# Design review: a nanobody against a bacterial PqqD family protein

The target is a bacterial PqqD family protein: MKAQEAVVFTDLDDGSAVLLHLDNKFYYSLNESGSFMWQLIEKNDGAMSKEKLVEALCEQFDVSPDQAQSDVSEFIEDLTREGLISVKSDS

The starting nanobody, numbered sequentially along its chain: QVQLQESGGGLVQAGGSLRLSCAASGRIDDNFAMGWFRQAPGKEREFVAAIRWSGDSTNYADSVKGRFTISRDNAKNTVYLQMNSLKPEDTAVYYCAALEFRSSSLGKAYWGQGTQVTVSS

Modelled complex:
């Protein structure tokens, strides 16, 4: 999955962040886990997967694997719906 | 649902000061931050400043640090941006935003209509 070029990330320095979608002008808030996952997606330039996000989330936060998988799936669905990322699969 | 009303924009000479206000209607609680973004003609909208409602934590863009101060008045549900030592490059439409942080990793923000700030040399 790859972060869209028209999206600007702003760190708020308290663990949270803001995304601005330059094309539609919507702002999105990222809580601490959302900011962490977004930065991994952006840093890895299309190489990040759901499985890797689940592993990273479990390592960084106090969450069970089942909770992490649910949170990651919800996050990716939300990002895709809002046009903030692109996902390679069409199936 | 949060609605935002900006005020205080206008024309000011370089080196001058201006204070922006943003009043929120609706519920603002500890799960929010409020802040300001700006967009100059022909440029992308950029972050200016934000303040957390819970702890008065503030953040500023590097281009405005030391010149701008964000503050809040909880009783009035209002955030302020004090802009000092204004420069022509500060000319932009300034947008207030309310940023709601919930258990979901991605939340939506609310924004106002914008207020014009023009700094002449």
């Amino acid at each position: 999955m790859k972060a869209q070029e028209a999206v600007v990330f702003t760190d708020l320095d308290d663990g949270s962040a803001v995304l601005l979608h330059l094309d539609n002008k919507f702002y999105y808030s990222l809580n601490e886990s959302g900011s962490f996952m977004w930065q991994l997606i952006e840093k890895n330039d299309g190489a990040m997967s759901k499985e890797k996000l689940v592993e990273a989330l479990c390592e960084q936060f106090d969450v069970s694997p089942d909770q992490a998988q649910s949170d990651v799936s919800e996050f990716i669905e939300d990002l895709t719906r809002e046009g903030l990322i692109s996902v390679k699969s069409d199936s | 649902q949060v609605q935002l009303q900006e005020s205080g924009g206008g024309l000011v000479q370089a080196g001058g000061s201006l204070r922006l206000s943003c009043a929120a209607s609706g519920r603002i609680d500890d799960n929010f931050a409020m802040g300001w973004f700006r967009q100059a003609p022909g440029k992308e909208r950029e972050f200016v400043a934000a303040i957390r409602w819970s702890g008065d934590s503030t953040n500023y863009a590097d281009s405005v640090k030391g010149r701008f101060t964000i503050s809040r008045d909880n009783a009035k549900n209002t955030v302020y941006l004090q802009m000092n030592s204004l420069k022509p490059e500060d000319t932009a439409v300034y947008y207030c935003a309310a940023l709601e942080f919930r258990s979901s990793s991605l939340g939506k923000a609310y924004w106002g209509q914008g207020t014009q700030v023009t700094v002449s040399s």

All structures and outcomes here come from computational predictions assessed at the interface, not from measurements.

## 1. S104G/G107Y

Both changes fall in the binder's CDR3, where the backbone of S104 hydrogen-bonds to target N31 and G107 pairs backbone to backbone with target S29. Predicted affinity is far lower, and the starting design remains the baseline. No reliable pose emerges. Tyrosine may crowd the close backbone pairing, though the effects of the two changes cannot be separated.

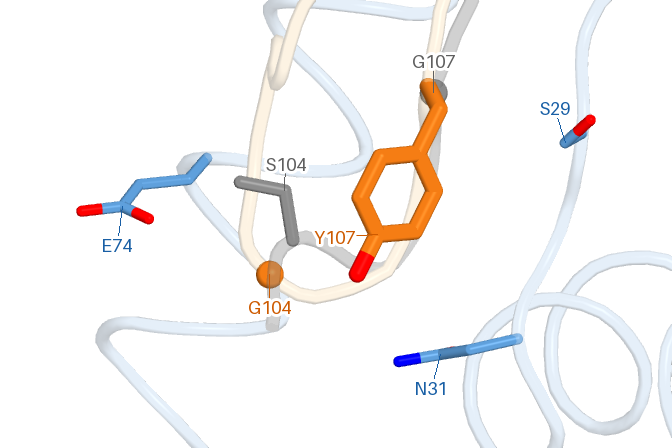
G107Y and S104G near target S29, N31 and E74, with old side chains in gray, new ones in orange and target residues in blue. Dashes in these pictures mark polar contacts in a single prediction; the text follows the consensus of the predictions, so the two can differ.

## 2. A97L/A109F

These CDR3 alanines both rest against target Y27, and A109 also pairs with its backbone. The modelled interface deteriorates, so neither change is kept. The complex cannot be placed with confidence; enlarging both neighbors of one tyrosine may demand too much room.

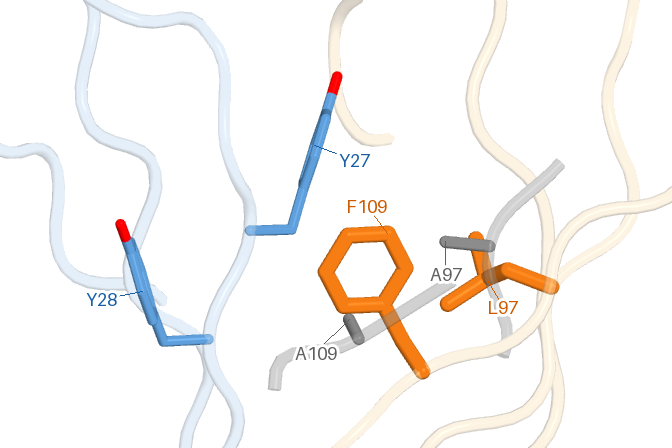
A109F and A97L beside target Y27 and Y28.

## 3. A109V

Here A109, the binder's backbone partner for target Y27, changes alone. Computed binding goes up, making this design the baseline. V109 packs along target Y27, Y28 and S29, suggesting that a compact, branched side chain covers this strand better than a methyl group. Elsewhere, binder F101 reaches target N31 and binder S104 reaches D71 and E74, while framework residues F37 and R45 give up some contacts.

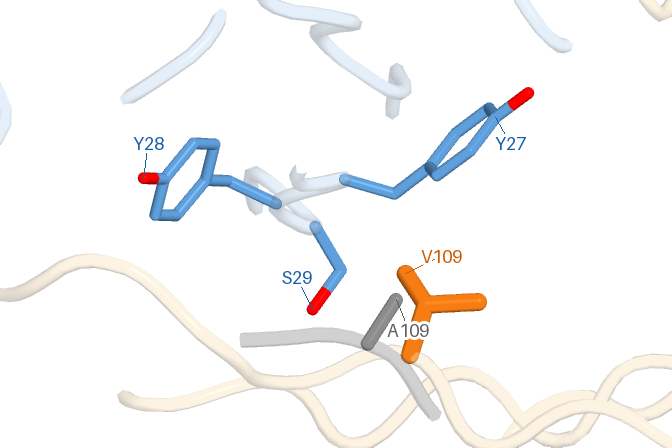
A109V with target Y27, Y28 and S29.

## 4. G107T

Threonine replaces the CDR3 glycine whose backbone bonds to target S29. The design is far inferior by the score and is dropped. With no dependable pose, the cause is uncertain, but branching next to the backbone probably suits neither the space nor the loop's shape.

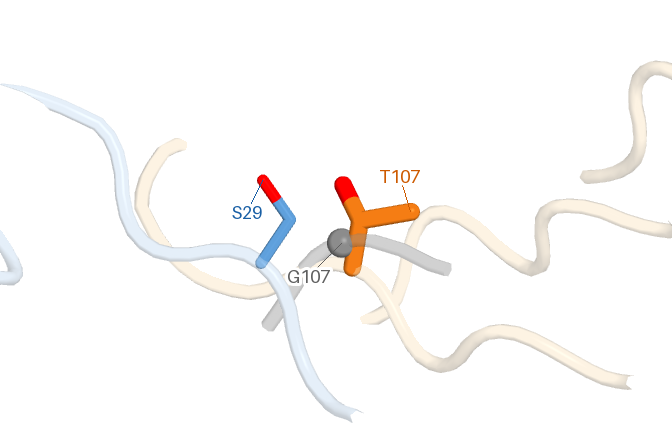
G107T next to target S29.

## 5. E100H/F101W

In CDR3, E100 hydrogen-bonds through its backbone to target S29, while F101 lies against target S16, S29, L30 and N31. Together these changes are expected to hurt badly, and the baseline stands. The prediction settles on no convincing pose. Tryptophan could be too large for the phenylalanine's site, but histidine may share the blame.

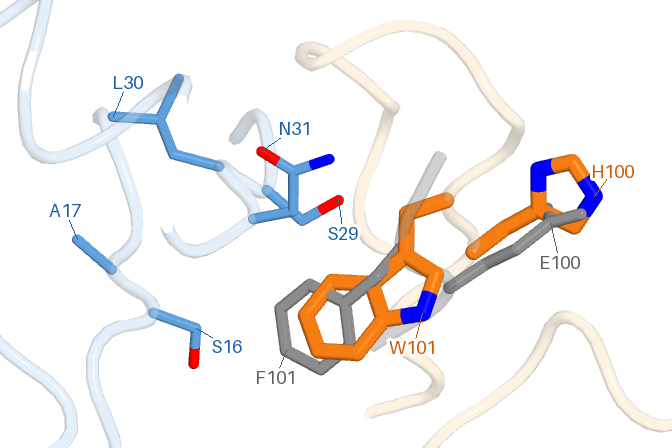
F101W and E100H with target S16, A17, S29, L30 and N31.

## 6. E100Q

This change removes the charge from binder E100, which meets target S29 through its backbone. Predicted affinity is about the same, so glutamate stays. Q100 keeps the hydrogen bond, implying that the charge matters little. Binder N59 also loses its packing on target L12, at no evident net cost.

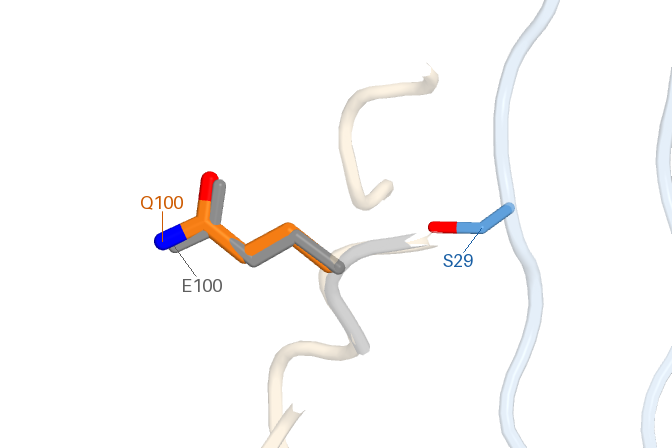
E100Q near target S29.

## 7. S105G

In the baseline, S105 of CDR3 leans on E74 in a target helix. The modelled interface improves, and glycine is carried forward. G105 pairs with the backbone of target N31, and binder L106 gains packing on target F75, although S104 and L106 lose some contacts with the helix's acidic residues. Removing the side chain plausibly lets the loop sit closer to N31.

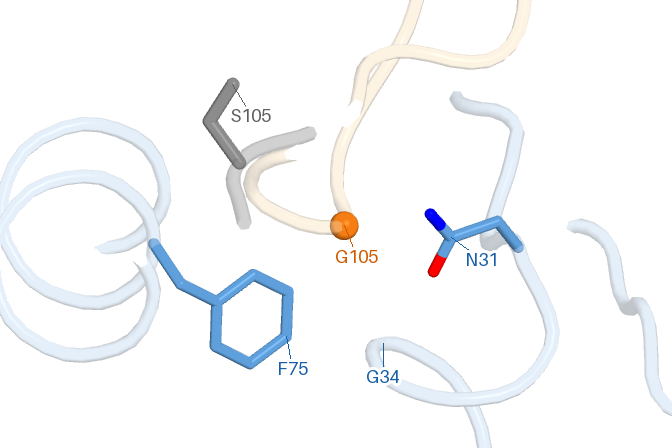
S105G with target N31, G34 and F75, the old binder laid onto the new pose.

## 8. S57T/V109I

Binder S57, in CDR2, only grazes target D14, while V109 covers target Y27 through S29. Computed binding holds level, and the baseline is retained. T57 packs on D14 and I109 extends to target V18. The larger side chains appear to fit, but the extra contact brings no clear gain.

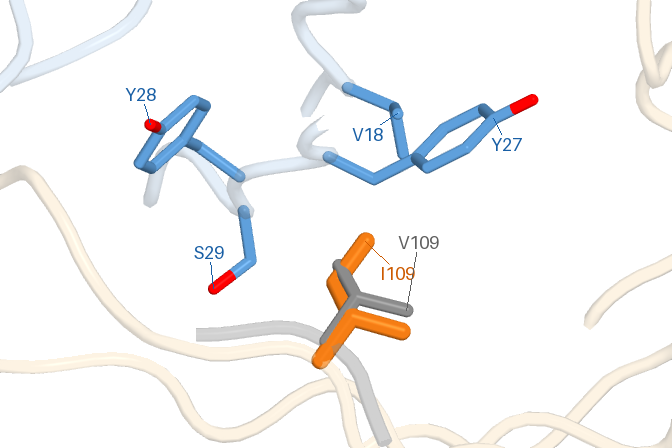
V109I with target V18, Y27, Y28 and S29.

## 9. L99R/G107F

Within CDR3, L99 packs on target V18 and G107 pairs with target S29. Predicted affinity is much lower, and both changes are discarded. No trustworthy pose is found. A charge against hydrophobic V18 and a ring at the backbone pairing are both plausible causes.

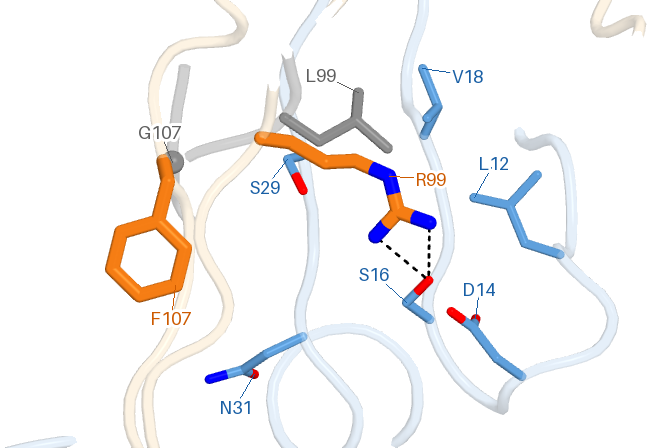
L99R and G107F among target L12, D14, S16, V18, S29 and N31.

## 10. R102K/S104V

Binder R102 uses its backbone to bond with target N31, and S104 rests on target E74. The design roughly ties by the score and is not adopted. K102 preserves the bond, and V104 packs on target D71 and E74. Binder L106 gains contacts with target D78 and E82 but leaves F75, and G105 loses its pairing with N31, so gains and losses may cancel.

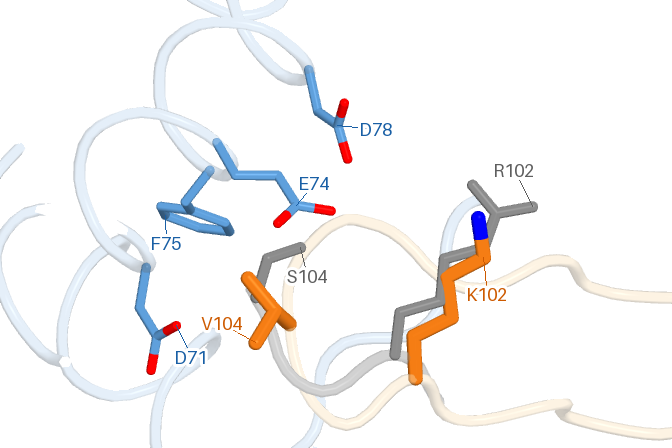
S104V and R102K with target D71, E74, F75 and D78.

## 11. S103R/K108P

In CDR3, S103 brushes target N31, and the backbone of K108 hydrogen-bonds to target S29. The pair is expected to help and enters the baseline. R103 forms a salt bridge with target D71. P108 has little contact with S29, but binder G107 gains a hydrogen bond to that residue and L99 now packs on it. Arginine complements the acidic helix and proline may stiffen the loop, though neither can be credited alone.

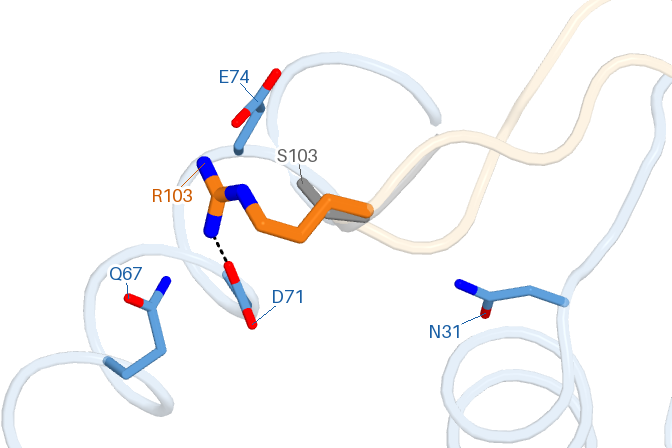
S103R with target N31, Q67, D71 and E74.

## 12. L106W

L106 of CDR3 sits among target Y28, F75, D78, L79 and L84, a largely hydrophobic pocket between strand and helix. Computed binding goes down sharply, so leucine stays. W106 retains most of these neighbors and hydrogen-bonds to D78, but no longer reaches L84, and binder R103 loses its salt bridge. The bulky ring probably seats less deeply and displaces the loop.

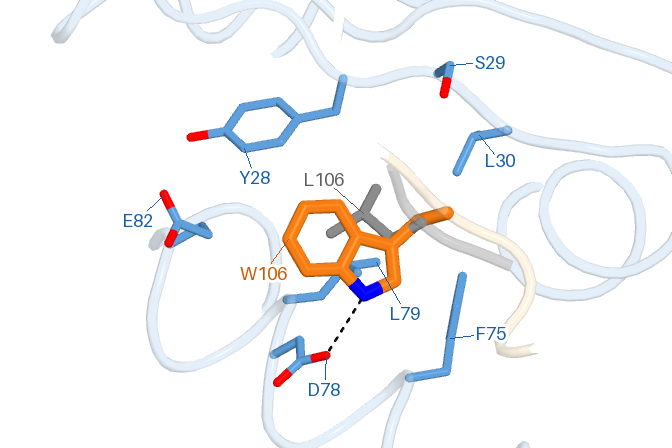
L106W with target Y28, S29, L30, F75, D78, L79 and E82.

## 13. L99P

Binder L99 now lies against both V18 and S29 on the target's strands. With proline there, the design is inferior by the score and is set aside. P99 makes only faint contact with either residue, probably because its ring lacks leucine's reach; it may also constrain CDR3 unfavorably.

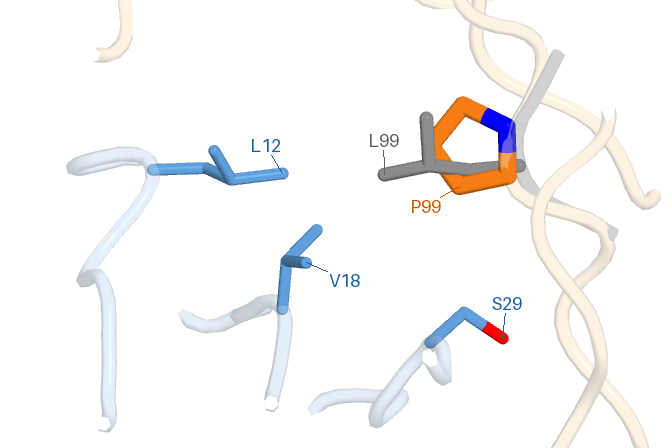
L99P near target L12, V18 and S29.

## 14. S57T

This CDR2 change returns alone, in a baseline where S57 has no consistent target contact. The modelled interface neither improves nor deteriorates appreciably, and serine is kept. T57 just skims target D14, which suggests a peripheral position.

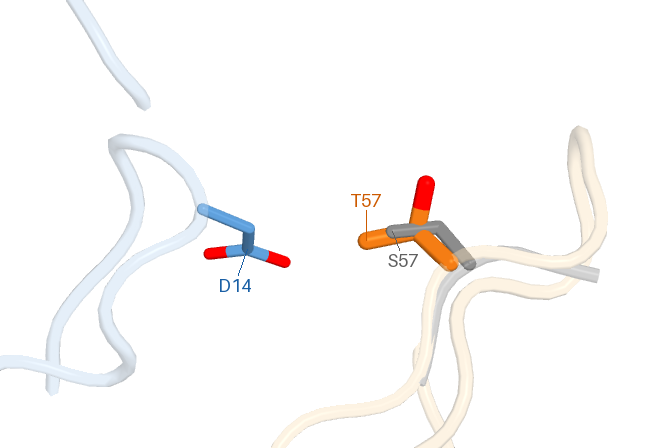
S57T near target D14.

## 15. R103H/G107N

Binder R103 holds the salt bridge to target D71, and G107 bonds through its backbone to target S29. Predicted affinity is lower, leaving the baseline in place. H103 makes a backbone hydrogen bond to target N31 but no salt bridge, a plausible source of the loss. N107 keeps the bonds to S29 and adds further contact, while binder L99 loses its packing there. Unlike the other replacements at 107, asparagine yields a pose, perhaps because it more readily adopts glycine-like backbone angles; its own effect is not isolated.

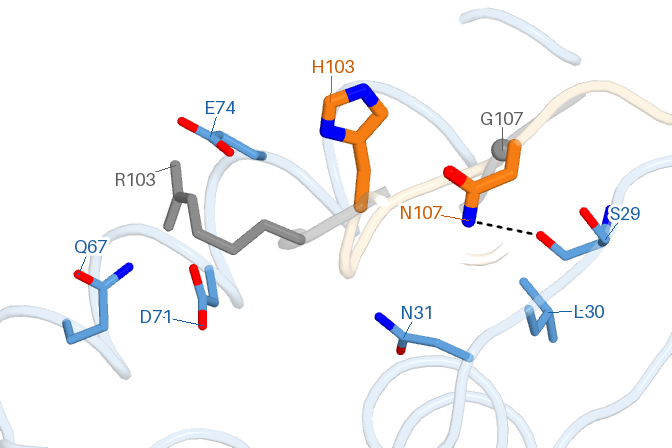
G107N and R103H with target S29, L30, N31, Q67, D71 and E74.

## 16. D56G

D56, in the binder's CDR2, has no lasting contact with the target. Computed binding is essentially unchanged, and the change is not kept. G56 also stays clear of the target, consistent with a position outside the interface.

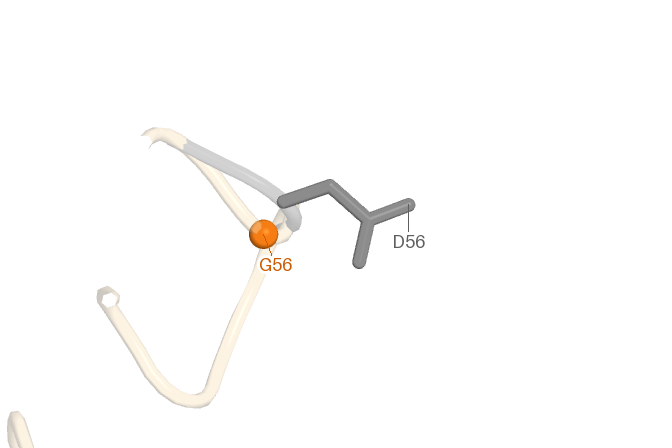
D56G, with no target residue close enough to draw.

## 17. A33S/N59T

Binder A33, in CDR1, makes no regular target contact, while N59 in CDR2 packs on target L12. This design is superior by the score and becomes the baseline. T59 hydrogen-bonds to the backbone of L12 and packs on L12 and D14; binder S33 remains out of contact. Threonine's hydroxyl and methyl groups seem well matched to this target loop, but an indirect contribution from the serine cannot be excluded.

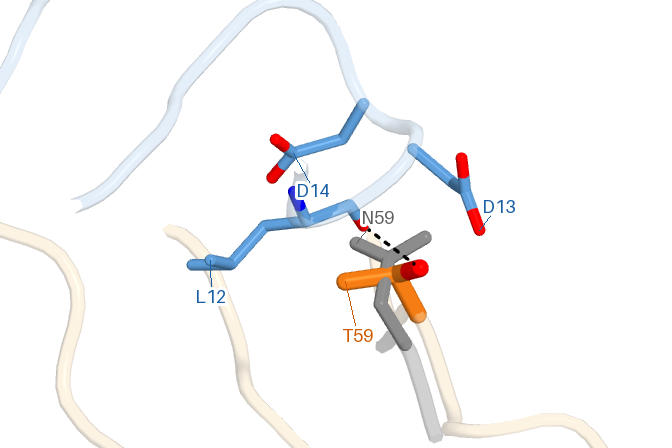
N59T with target L12, D13 and D14.

## 18. R52S

R52 in CDR2 forms a salt bridge with target D14 and hydrogen-bonds to its backbone. Serine is expected to hurt, and arginine is retained. S52 has no steady contact, most likely because it is too short to reach D14 and cannot complement its charge.

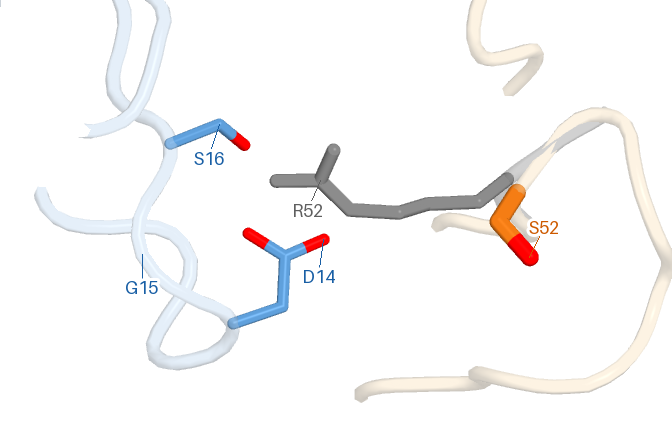
R52S near target D14, G15 and S16.

## The final design and what the target favors

The best design overall is design 17, which carries A33S/N59T/S103R/S105G/K108P/A109V. Its modelled interface is confident, and its predicted affinity is far higher than that of the starting nanobody.

Final sequence: QVQLQESGGGLVQAGGSLRLSCAASGRIDDNFSMGWFRQAPGKEREFVAAIRWSGDSTTYADSVKGRFTISRDNAKNTVYLQMNSLKPEDTAVYYCAALEFRRSGLGPVYWGQGTQVTVSS

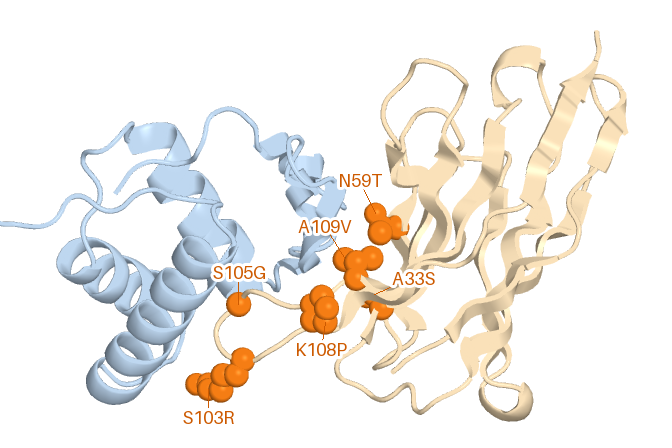
The final complex, with the target in pale blue, the binder in pale orange and side chains that differ from the start as orange spheres.

The predictions favor a CDR3 that runs closely along target Y27 through N31, with backbone hydrogen bonds from binder positions 100, 102, 105 and 107. Glycine is preferred at 105 and is the safest choice at 107, while conservative swaps at 100 and 102 appear tolerated.

Around that backbone, they favor hydrophobic side chains of moderate size: leucine at binder 106 in the pocket lined by target Y28, F75, L79 and L84, leucine at 99 over V18, and valine or perhaps isoleucine at 109. Binder F101 is worth retaining against target S16 and S29 through N31. Framework residues F37, R45, F47 and W111 add packing on target L12, V18 and Y27, but were never varied.

The target's acidic sites favor arginine, at binder 52 for D14 and apparently at 103 for D71. Threonine at 59 fits the loop around target L12, although, like R103, it arrived with a second change. Binder positions 56 and 57 offer little in the changes tried.

The predictions argue against tryptophan at 106, proline at 99, threonine at 107 and serine at 52. Every design introducing a large aromatic residue into CDR3 also fares worse, though most of those carry another change as well.